# Substitutions in an antibody Fv against acylphosphatase

Our target is acylphosphatase from Pseudomonadota: MAAGAPCGYFHEMLLHLRIYGRVQGVGFRHYLTRAARQLGLYGWVRNRSDGSVEAVACGSEEAVQQLLAWSQRGPSAAFVERVESQPWEGETPKADFVQRSTI

Here is the starting Fv, numbered sequentially along each chain: VH: EVQLVQSGAEVKKPGASVKVSCKASGYTFTGYAMHWVRQAPGQGLEWIGGIDPKYGITKYRQKFQGRVTMTADTSTSTVYMELSSLRSEDTAVYYCARTPESDDPDKFITALAVWGQGTLVTVSS VL: DVQVTQSPSSLSASVGDRVTITCRSSQSLEDIDGYISLSWYLHKPGKAPQLLIYEISNRFSGVPDRFSGSGSGTDFTLTISSLQPEDFATYYCMQDSTSENTFGQGTKVEIK

Folding the sequences together gives this model.
Amino acid sequence: MAAGAPCGYFHEMLLHLRIYGRVQGVGFRHYLTRAARQLGLYGWVRNRSDGSVEAVACGSEEAVQQLLAWSQRGPSAAFVERVESQPWEGETPKADFVQRSTI
Amino acid sequence: EVQLVQSGAEVKKPGASVKVSCKASGYTFTGYAMHWVRQAPGQGLEWIGGIDPKYGITKYRQKFQGRVTMTADTSTSTVYMELSSLRSEDTAVYYCARTPESDDPDKFITALAVWGQGTLVTVSS
Amino acid sequence: DVQVTQSPSSLSASVGDRVTITCRSSQSLEDIDGYISLSWYLHKPGKAPQLLIYEISNRFSGVPDRFSGSGSGTDFTLTISSLQPEDFATYYCMQDSTSENTFGQGTKVEIK
């Protein structure tokens, strides 16, 4: 059995996002979670102490790319400066999309 | 008391630029987005764009993209809106407006609650 | 780009009348994130606009309870249950669900 089986299935994409701008206190985590669940993605989102939002998303390439595109805009109150994305090398997400505590 | 005080009326010729200021007081300037709205004579309200004053990040209505520049000066708690290549249809009262306060760090209100007094810009040949 | 259209463009009413103004968007205001928001404003000549209703149905602080908002999808309504003398003004909806905010063209409420 391959490690990370729910997300590690063949043809799934595992992406790390770091989102900068006026992105905390604007509903970003709440609405990113709703978007990710609508897209069938596993993963998580959290605030970072530097004011950024961090997310890890796993799912089909199409769904992950749609979440990335949404993240460039964010919810209507957000002013997104930039989104950095890269393959995620950490712990593979479990079968849900959840909010995590700020670090 | 929260206040937004705008610069005075301006008269400009077609092709010129205008820069309107909006000085904020009574709150933490960098904590709230600032928006600009105009009303031409006999017309309705028209949203122009907004700025996050902490980082200077802007969003503009597509119609104004390329002609509008919004900036913020945190040392004076002032936002600016500059509109270039003026035409007669740019004659309007220009308002700055701020979003309301929110008690909930995971909730936000995007409506426009606090308004400046308005600045008349007249473009005439 | 999302367009919003108000109806009627104007109306005449008497003090005590129930007034209903509608705002219709060119497309659903809901995105994949499920966010939907529309606000209502009152505007009198020589004054700055005033916020009445935010997020479809929430009265802003200090707004009398005769003002109410409702709606979903593409259709939204502002209702004034019993018009008062100070309510003769132009009313605007604004969609604020997308990254661009868009006002309706306005509804002028005039004294009959």

Every structure and binding outcome that follows is a model's in silico prediction, and nothing is measured.

## Tyrosine, serine and glutamate in place of heavy Ile57, Thr58 and Thr110

We begin with a triple substitution, which ranks far lower than the starting design. Originally, heavy Ile57 lies against target Gly21, Phe79, Val80 and Glu81, heavy Thr58 grazes Phe79, and heavy Thr110 rests on Ala77. The variant cannot be placed reliably. Extra bulk or a buried charge could be responsible, but we cannot separate them. The start remains our template, the best design so far.

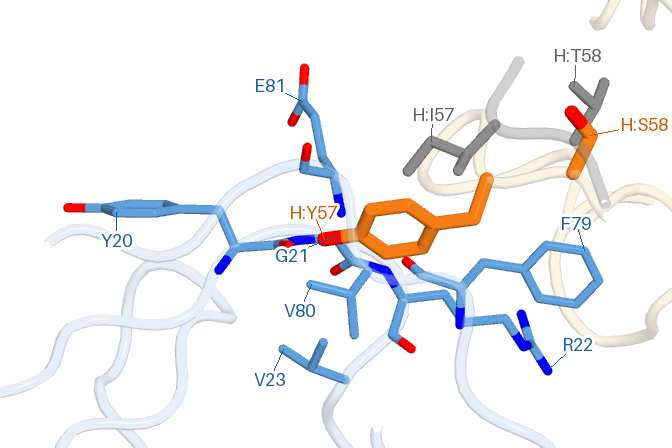
Tyrosine and serine in place of heavy Ile57 and Thr58, overlaid on the earlier pose near target Gly21 and Phe79, with old side chains gray, new ones orange and target residues blue. Each close-up shows one of several predicted models, with close polar atoms joined by dashes; only those that persist from model to model count as bonds in the text.

## Tyrosine in place of light Asn101

With this tyrosine in CDR-L3, predicted binding is improved. The asparagine has no lasting contact, whereas the ring settles against target Ser76 and Ala77, probably filling space beside that loop. Elsewhere, heavy His35 now meets target Phe79, and CDR-L1 reaches target His30 and Arg34. This becomes the template.

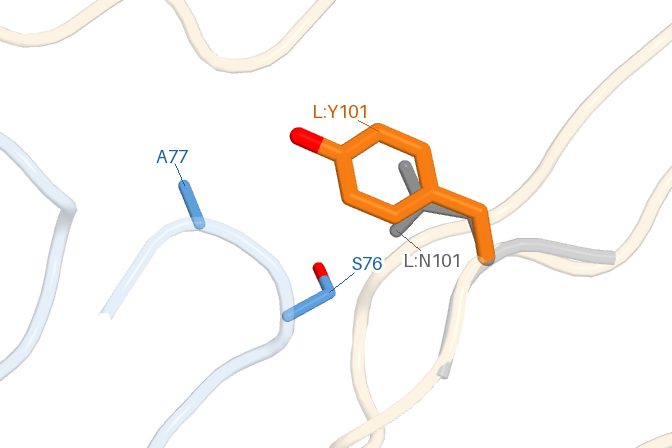
Tyrosine in place of light Asn101 beside target Ser76 and Ala77, with the old binder overlaid on the new pose.

## Tyrosine in place of light Thr98

A tyrosine at light 98 outperforms the template in silico. The main-chain hydrogen bond to target Ser76 survives, the backbone bonds further to that serine, and the ring lies against target Arg34. Aromatic faces suit arginine's flat, charged end, which may explain the gain, although CDR-L1 also rearranges its contacts. We carry it forward.

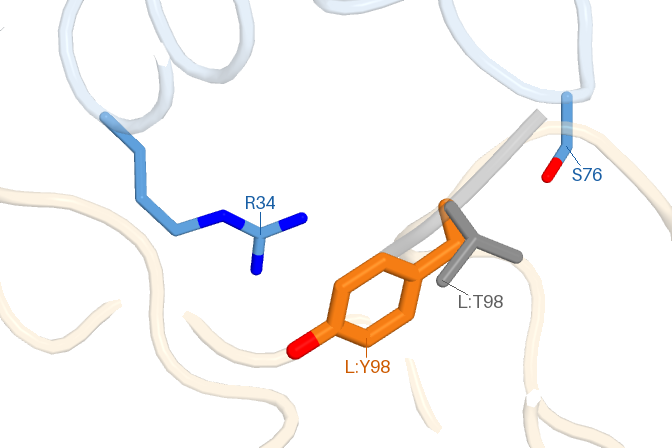
Tyrosine in place of light Thr98, with target Arg34 and Ser76.

## Serine and proline in place of heavy Gly31 and Phe108, aspartate in place of light Glu30

Together, these substitutions are superior by the score. Heavy Ser31 preserves a backbone hydrogen bond to target Arg22. Heavy Pro108 keeps the phenylalanine's contact with target Gly25 and Val26 but gives up Gly27 and His30, and light Asp33 and Tyr35 now meet that histidine. Light 30 loses its backbone bond to target Arg34. This exchange offers no clear explanation, and all three enter the template without individual credit.

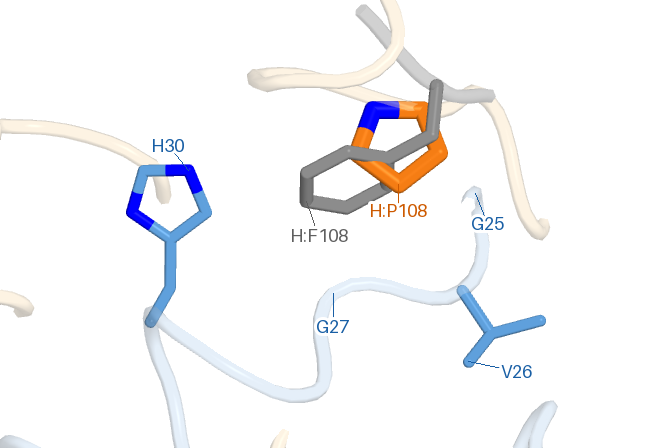
Proline in place of heavy Phe108, with target Gly25, Val26, Gly27 and His30.

## Aspartate in place of light Glu100

Shorten this CDR-L3 acid, and predicted binding is unchanged. Aspartate retains the backbone bond to target Ser76 and forms a salt bridge with target Arg73. Surface ion pairs compete with water, so perhaps this one adds little. We keep glutamate.

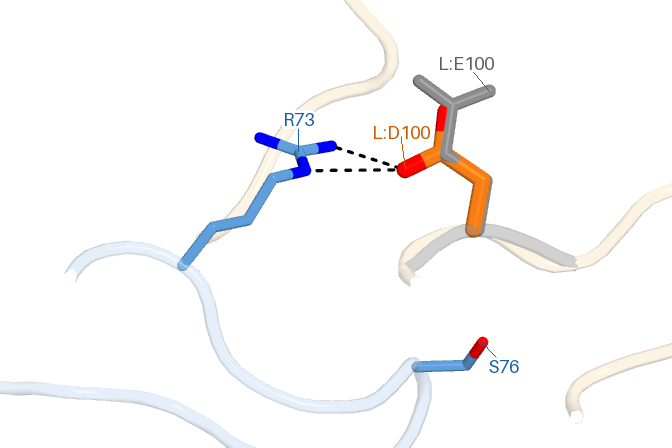
Aspartate in place of light Glu100, with target Arg73 and Ser76.

## Serine and tyrosine in place of heavy Thr30 and Lys107

This pair ranks higher and joins the template. Heavy 30 loses its backbone bond to target Arg22, while heavy Tyr107 reaches target His30, where lysine had no stable partner. A ring plausibly suits this arginine-rich helix better than another positive charge, though neither substitution is tested alone.

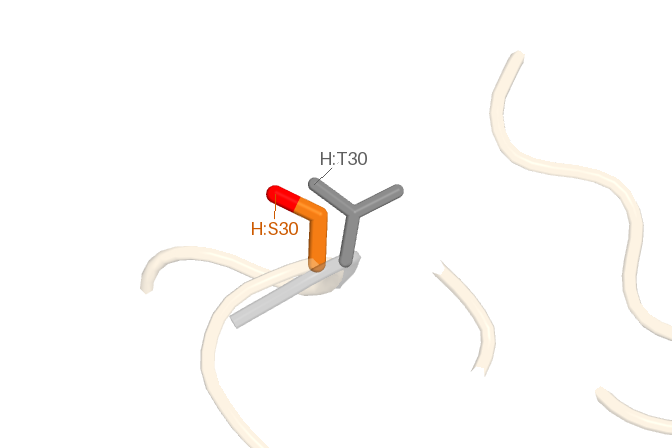
Serine in place of heavy Thr30, with no target residue near enough to draw.

## Tryptophan in place of heavy Ile51, tyrosine and asparagine in place of light Asp30 and Ile36

This variant underperforms badly in silico, so we set it aside. The original residues only brush target Phe79, Arg34 and Tyr31, respectively. Tryptophan adds no contact, and both light positions lose theirs. The pose shifts, separating heavy His35 from target Phe79 and heavy Lys59 from target Arg73. The isoleucines may help support the binding loops from within.

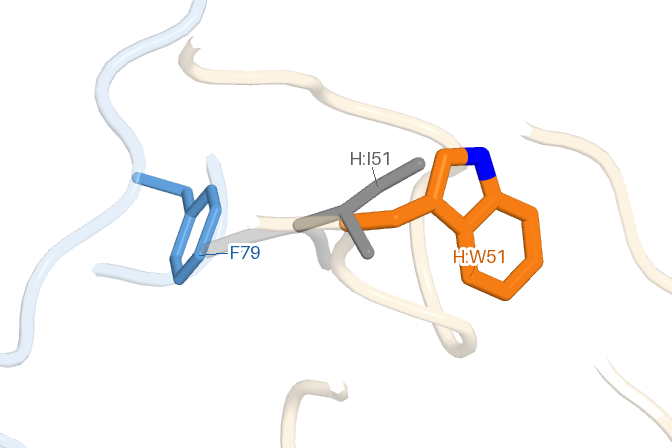
Tryptophan in place of heavy Ile51, with target Phe79.

## Asparagine in place of heavy Asp106

Removing this CDR-H3 charge leaves the ranking about level. The salt bridge to target Arg29 becomes a hydrogen bond, and a backbone bond to target His30 disappears. A neutral polar partner apparently suffices. The template retains aspartate.

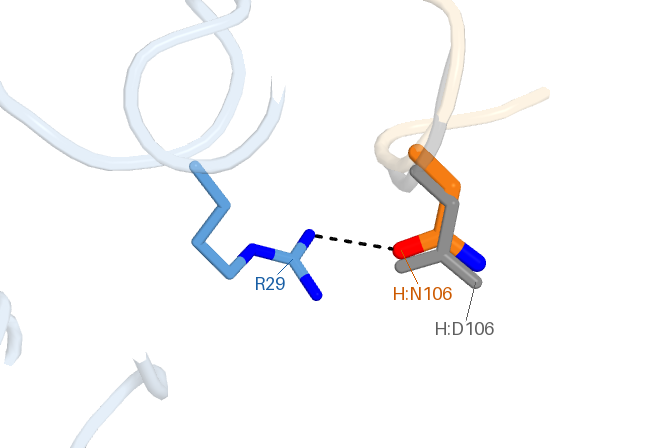
Asparagine in place of heavy Asp106, with target Arg29.

## Glycine in place of heavy Thr110

With glycine here, predicted binding is sharply reduced. In the template, threonine nestles against target Val26 and Ala77; without it, the model finds no dependable pose. Notice that this is a lone substitution, so we can assign the loss to this position. Glycine probably leaves a gap, loosens CDR-H3, or both. Threonine stays.

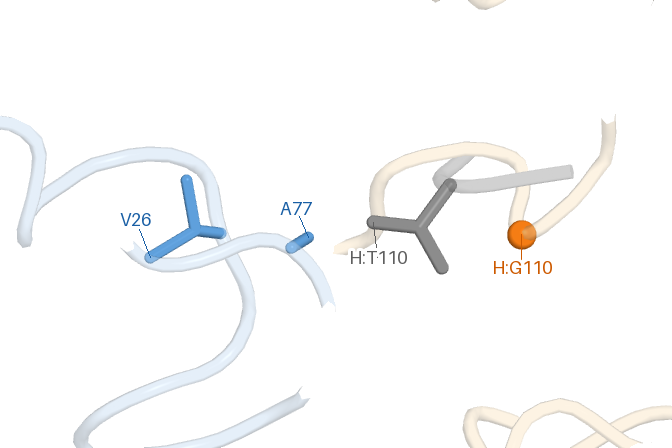
Glycine in place of heavy Thr110, with target Val26 and Ala77.

## Tryptophan in place of heavy Pro108, valine and leucine in place of light Ile32 and Tyr101

By the score, this combination is far inferior. In the template, heavy Pro108 covers target Gly25 and Val26, light Ile32 meets target Arg37, and light Tyr101 covers target Ser76 and Ala77. The variant's placement is too uncertain to read. Tryptophan might crowd the site, or leucine might poorly replace the ring. We keep none of them.

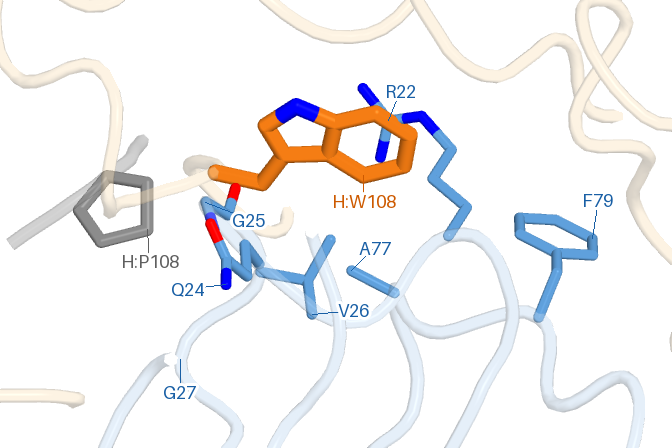
Tryptophan in place of heavy Pro108, overlaid on the earlier pose near target Gly25 and Val26.

## Valine and threonine in place of light Tyr35 and Tyr98

Take away both rings, and the variant ranks much lower. Light Val35 still reaches target Tyr31 but misses His30. Light Thr98 merely skims target Pro75, losing Arg34 and Ser76. That fits the earlier gain from light Tyr98, although valine may share the blame. Both tyrosines remain.

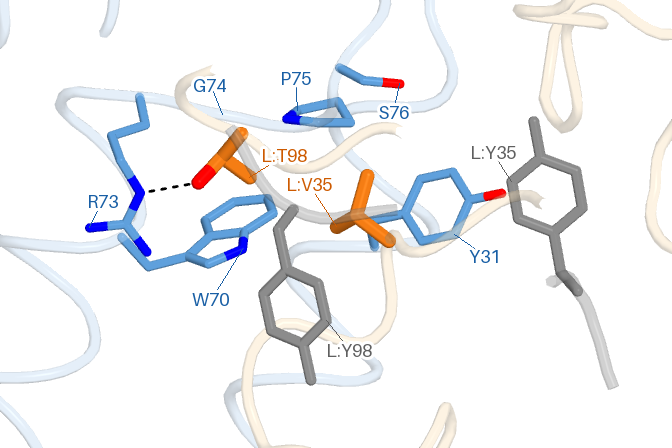
Valine and threonine in place of light Tyr35 and Tyr98 near target Tyr31, Pro75 and Ser76, with the old binder overlaid on the new pose.

## Tyrosine in place of heavy Gly50

A ring at this CDR-H2 position underperforms by a wide margin in silico. Glycine sits just within reach of target Phe79, and tyrosine yields no trustworthy pose. There is probably no room for a large side chain, so we keep glycine.

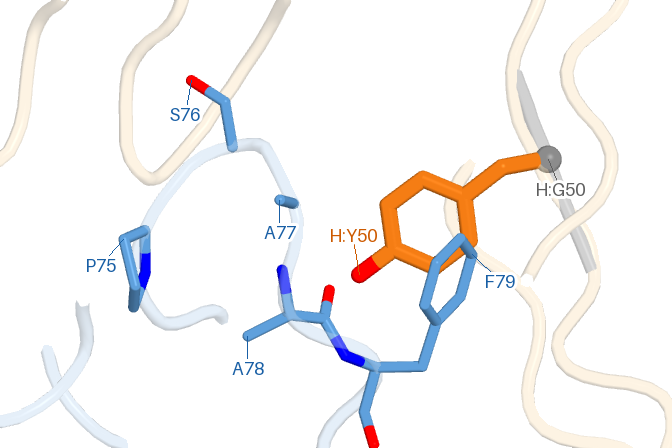
Tyrosine in place of heavy Gly50, overlaid on the earlier pose beside target Pro75 through Phe79.

## Leucine, methionine and histidine in place of heavy Ile51, Ile57 and Pro105

Predicted binding is essentially unchanged by this trio. Leucine stays at the fringe of target Phe79, and methionine reproduces isoleucine's contacts with target Gly21, Phe79 and Glu81. Histidine engages target Gln24 and Gly25 where proline made only glancing contact, but light Tyr101 loses target Ala77. These effects may cancel, and the template stands.

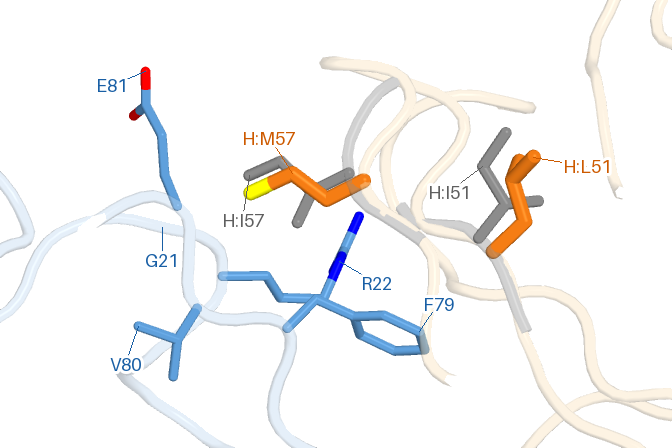
Leucine and methionine in place of heavy Ile51 and Ile57, with target Gly21, Phe79 and Glu81.

## Phenylalanine in place of light Tyr98

Without this hydroxyl, the variant ranks about the same. Phenylalanine keeps both the contact with target Arg34 and the backbone bonds to Ser76, suggesting that the ring is the useful part. We continue with tyrosine.

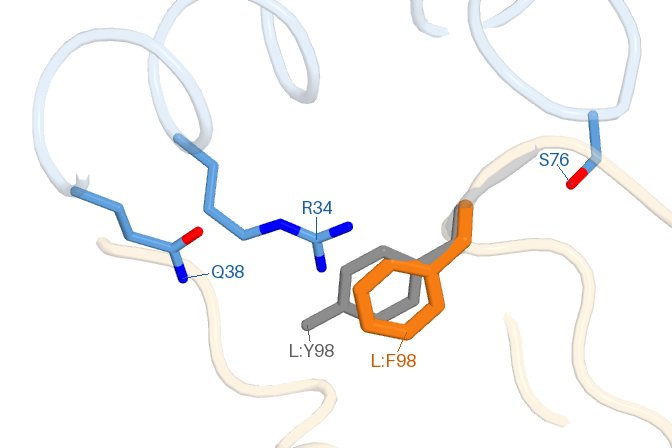
Phenylalanine in place of light Tyr98, with target Arg34, Gln38 and Ser76.

## Glutamine in place of light Asp33

Glutamine in CDR-L1 performs on a par with the template in silico. It leans against target His30, where aspartate makes a hydrogen bond. That bond seems replaceable, but with nothing gained, aspartate stays.

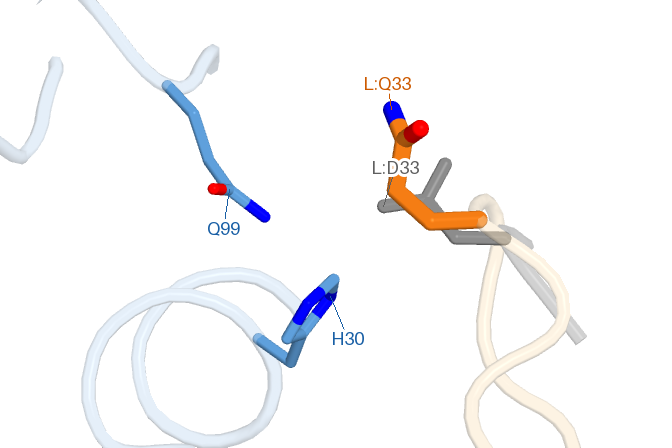
Glutamine in place of light Asp33, with target His30 and Gln99.

## Tyrosine and glutamine in place of heavy Thr58 and Pro108, asparagine in place of light Asp31

Here predicted binding is greatly reduced. Heavy 108 trades its fit against target Gly25 and Val26 for a hydrogen bond to Arg22. Heavy 58 stays marginal to target Phe79, and light 31 loses its faint contact with target His30 and Arg34. The pose moves, taking heavy His35 off target Phe79 and heavy Lys59 off target Arg73. Polar glutamine may suit the valine patch poorly, but its effect is not isolated. The template stands.

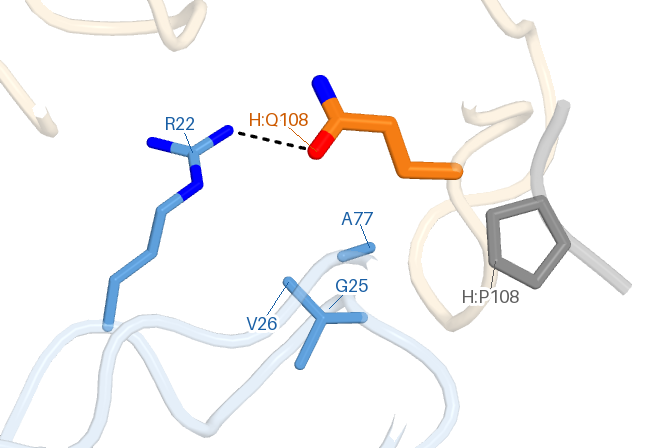
Glutamine in place of heavy Pro108 near target Arg22, Gly25 and Val26, with the old binder overlaid on the new pose.

## Phenylalanine in place of light Tyr35

The score scarcely distinguishes these two rings. Both lie against target His30 and Tyr31, so the hydroxyl looks dispensable. A new hydrogen bond from light Asp33 to target Gln99 brings no evident benefit, and we retain tyrosine.

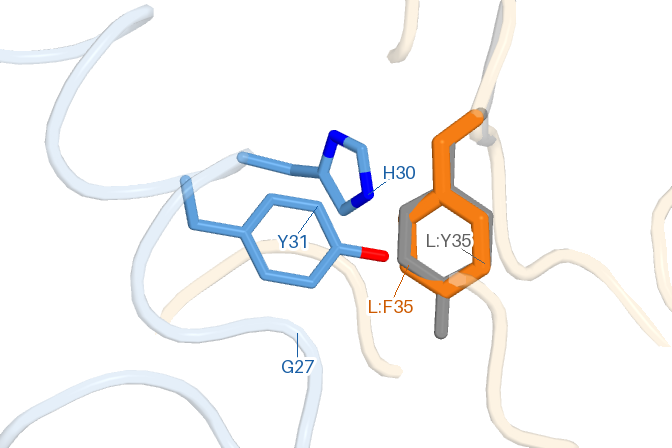
Phenylalanine in place of light Tyr35, with target Gly27, His30 and Tyr31.

## Tyrosine in place of light Asp96

This CDR-L3 substitution is markedly inferior by the score. Aspartate's backbone bond to target Ser76 gives way to a ring against Pro75 and Ser76 and a hydrogen bond to the Gly74 backbone. But look at the cost: heavy Lys59, heavy Tyr60 and light Leu29 lose bonds to target Gly74, Arg73 and Arg34, respectively. The ring seems to disrupt an existing network, so aspartate stays.

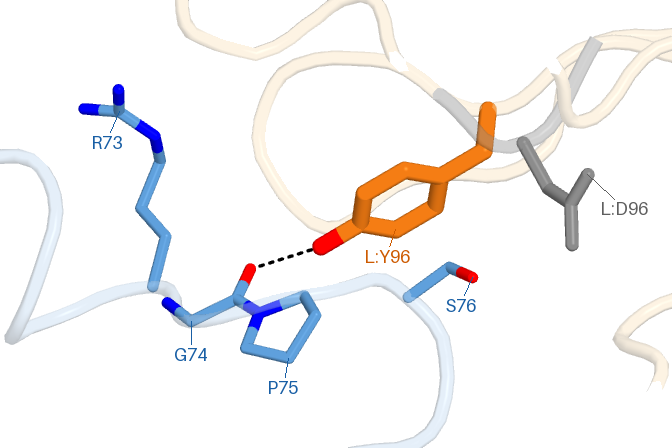
Tyrosine in place of light Asp96 near target Arg73 through Ser76, with the old binder overlaid on the new pose.

## The substitutions taken together

Our best design is the template formed when heavy Ser30 and Tyr107 join heavy Ser31 and Pro108 and light Asp30, Tyr98 and Tyr101. It ranks far higher than the start, with a confidently predicted interface.

Here is its sequence: VH: EVQLVQSGAEVKKPGASVKVSCKASGYTFSSYAMHWVRQAPGQGLEWIGGIDPKYGITKYRQKFQGRVTMTADTSTSTVYMELSSLRSEDTAVYYCARTPESDDPDYPITALAVWGQGTLVTVSS VL: DVQVTQSPSSLSASVGDRVTITCRSSQSLDDIDGYISLSWYLHKPGKAPQLLIYEISNRFSGVPDRFSGSGSGTDFTLTISSLQPEDFATYYCMQDSYSEYTFGQGTKVEIK

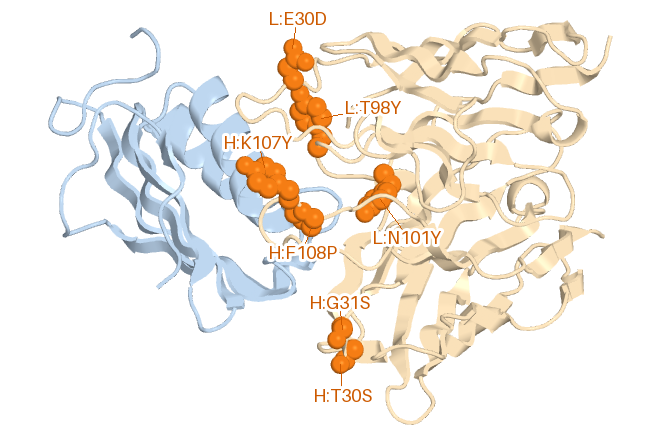
The whole complex, with the target pale blue, the binder pale orange and side chains that differ from the start as orange spheres.

So what does this target want? The predictions favor aromatic rings at light 101, against target Ser76 and Ala77, and at light 98, against target Arg34. Less directly, they support rings at light 35 and heavy 107 around target His30. Phenylalanine serves as well as tyrosine at light 35 or 98, and either aspartate or asparagine at heavy 106 suits target Arg29.

Around target Val26, they favor compact side chains: threonine at heavy 110 and, more tentatively, proline at heavy 108. Target Phe79 is held by heavy Ala33, His35, Asp52, Lys59 and an aliphatic residue at 57, with glycine at heavy 50 apparently leaving it room.

Finally, the predictions argue against stripping the side chain from heavy 110, putting a bulky ring at heavy 50 or light 96, or disturbing the hydrogen bonds from heavy Lys59 to the target backbone between Arg73 and Ala78. A new ring appears to help only where it leaves that network intact.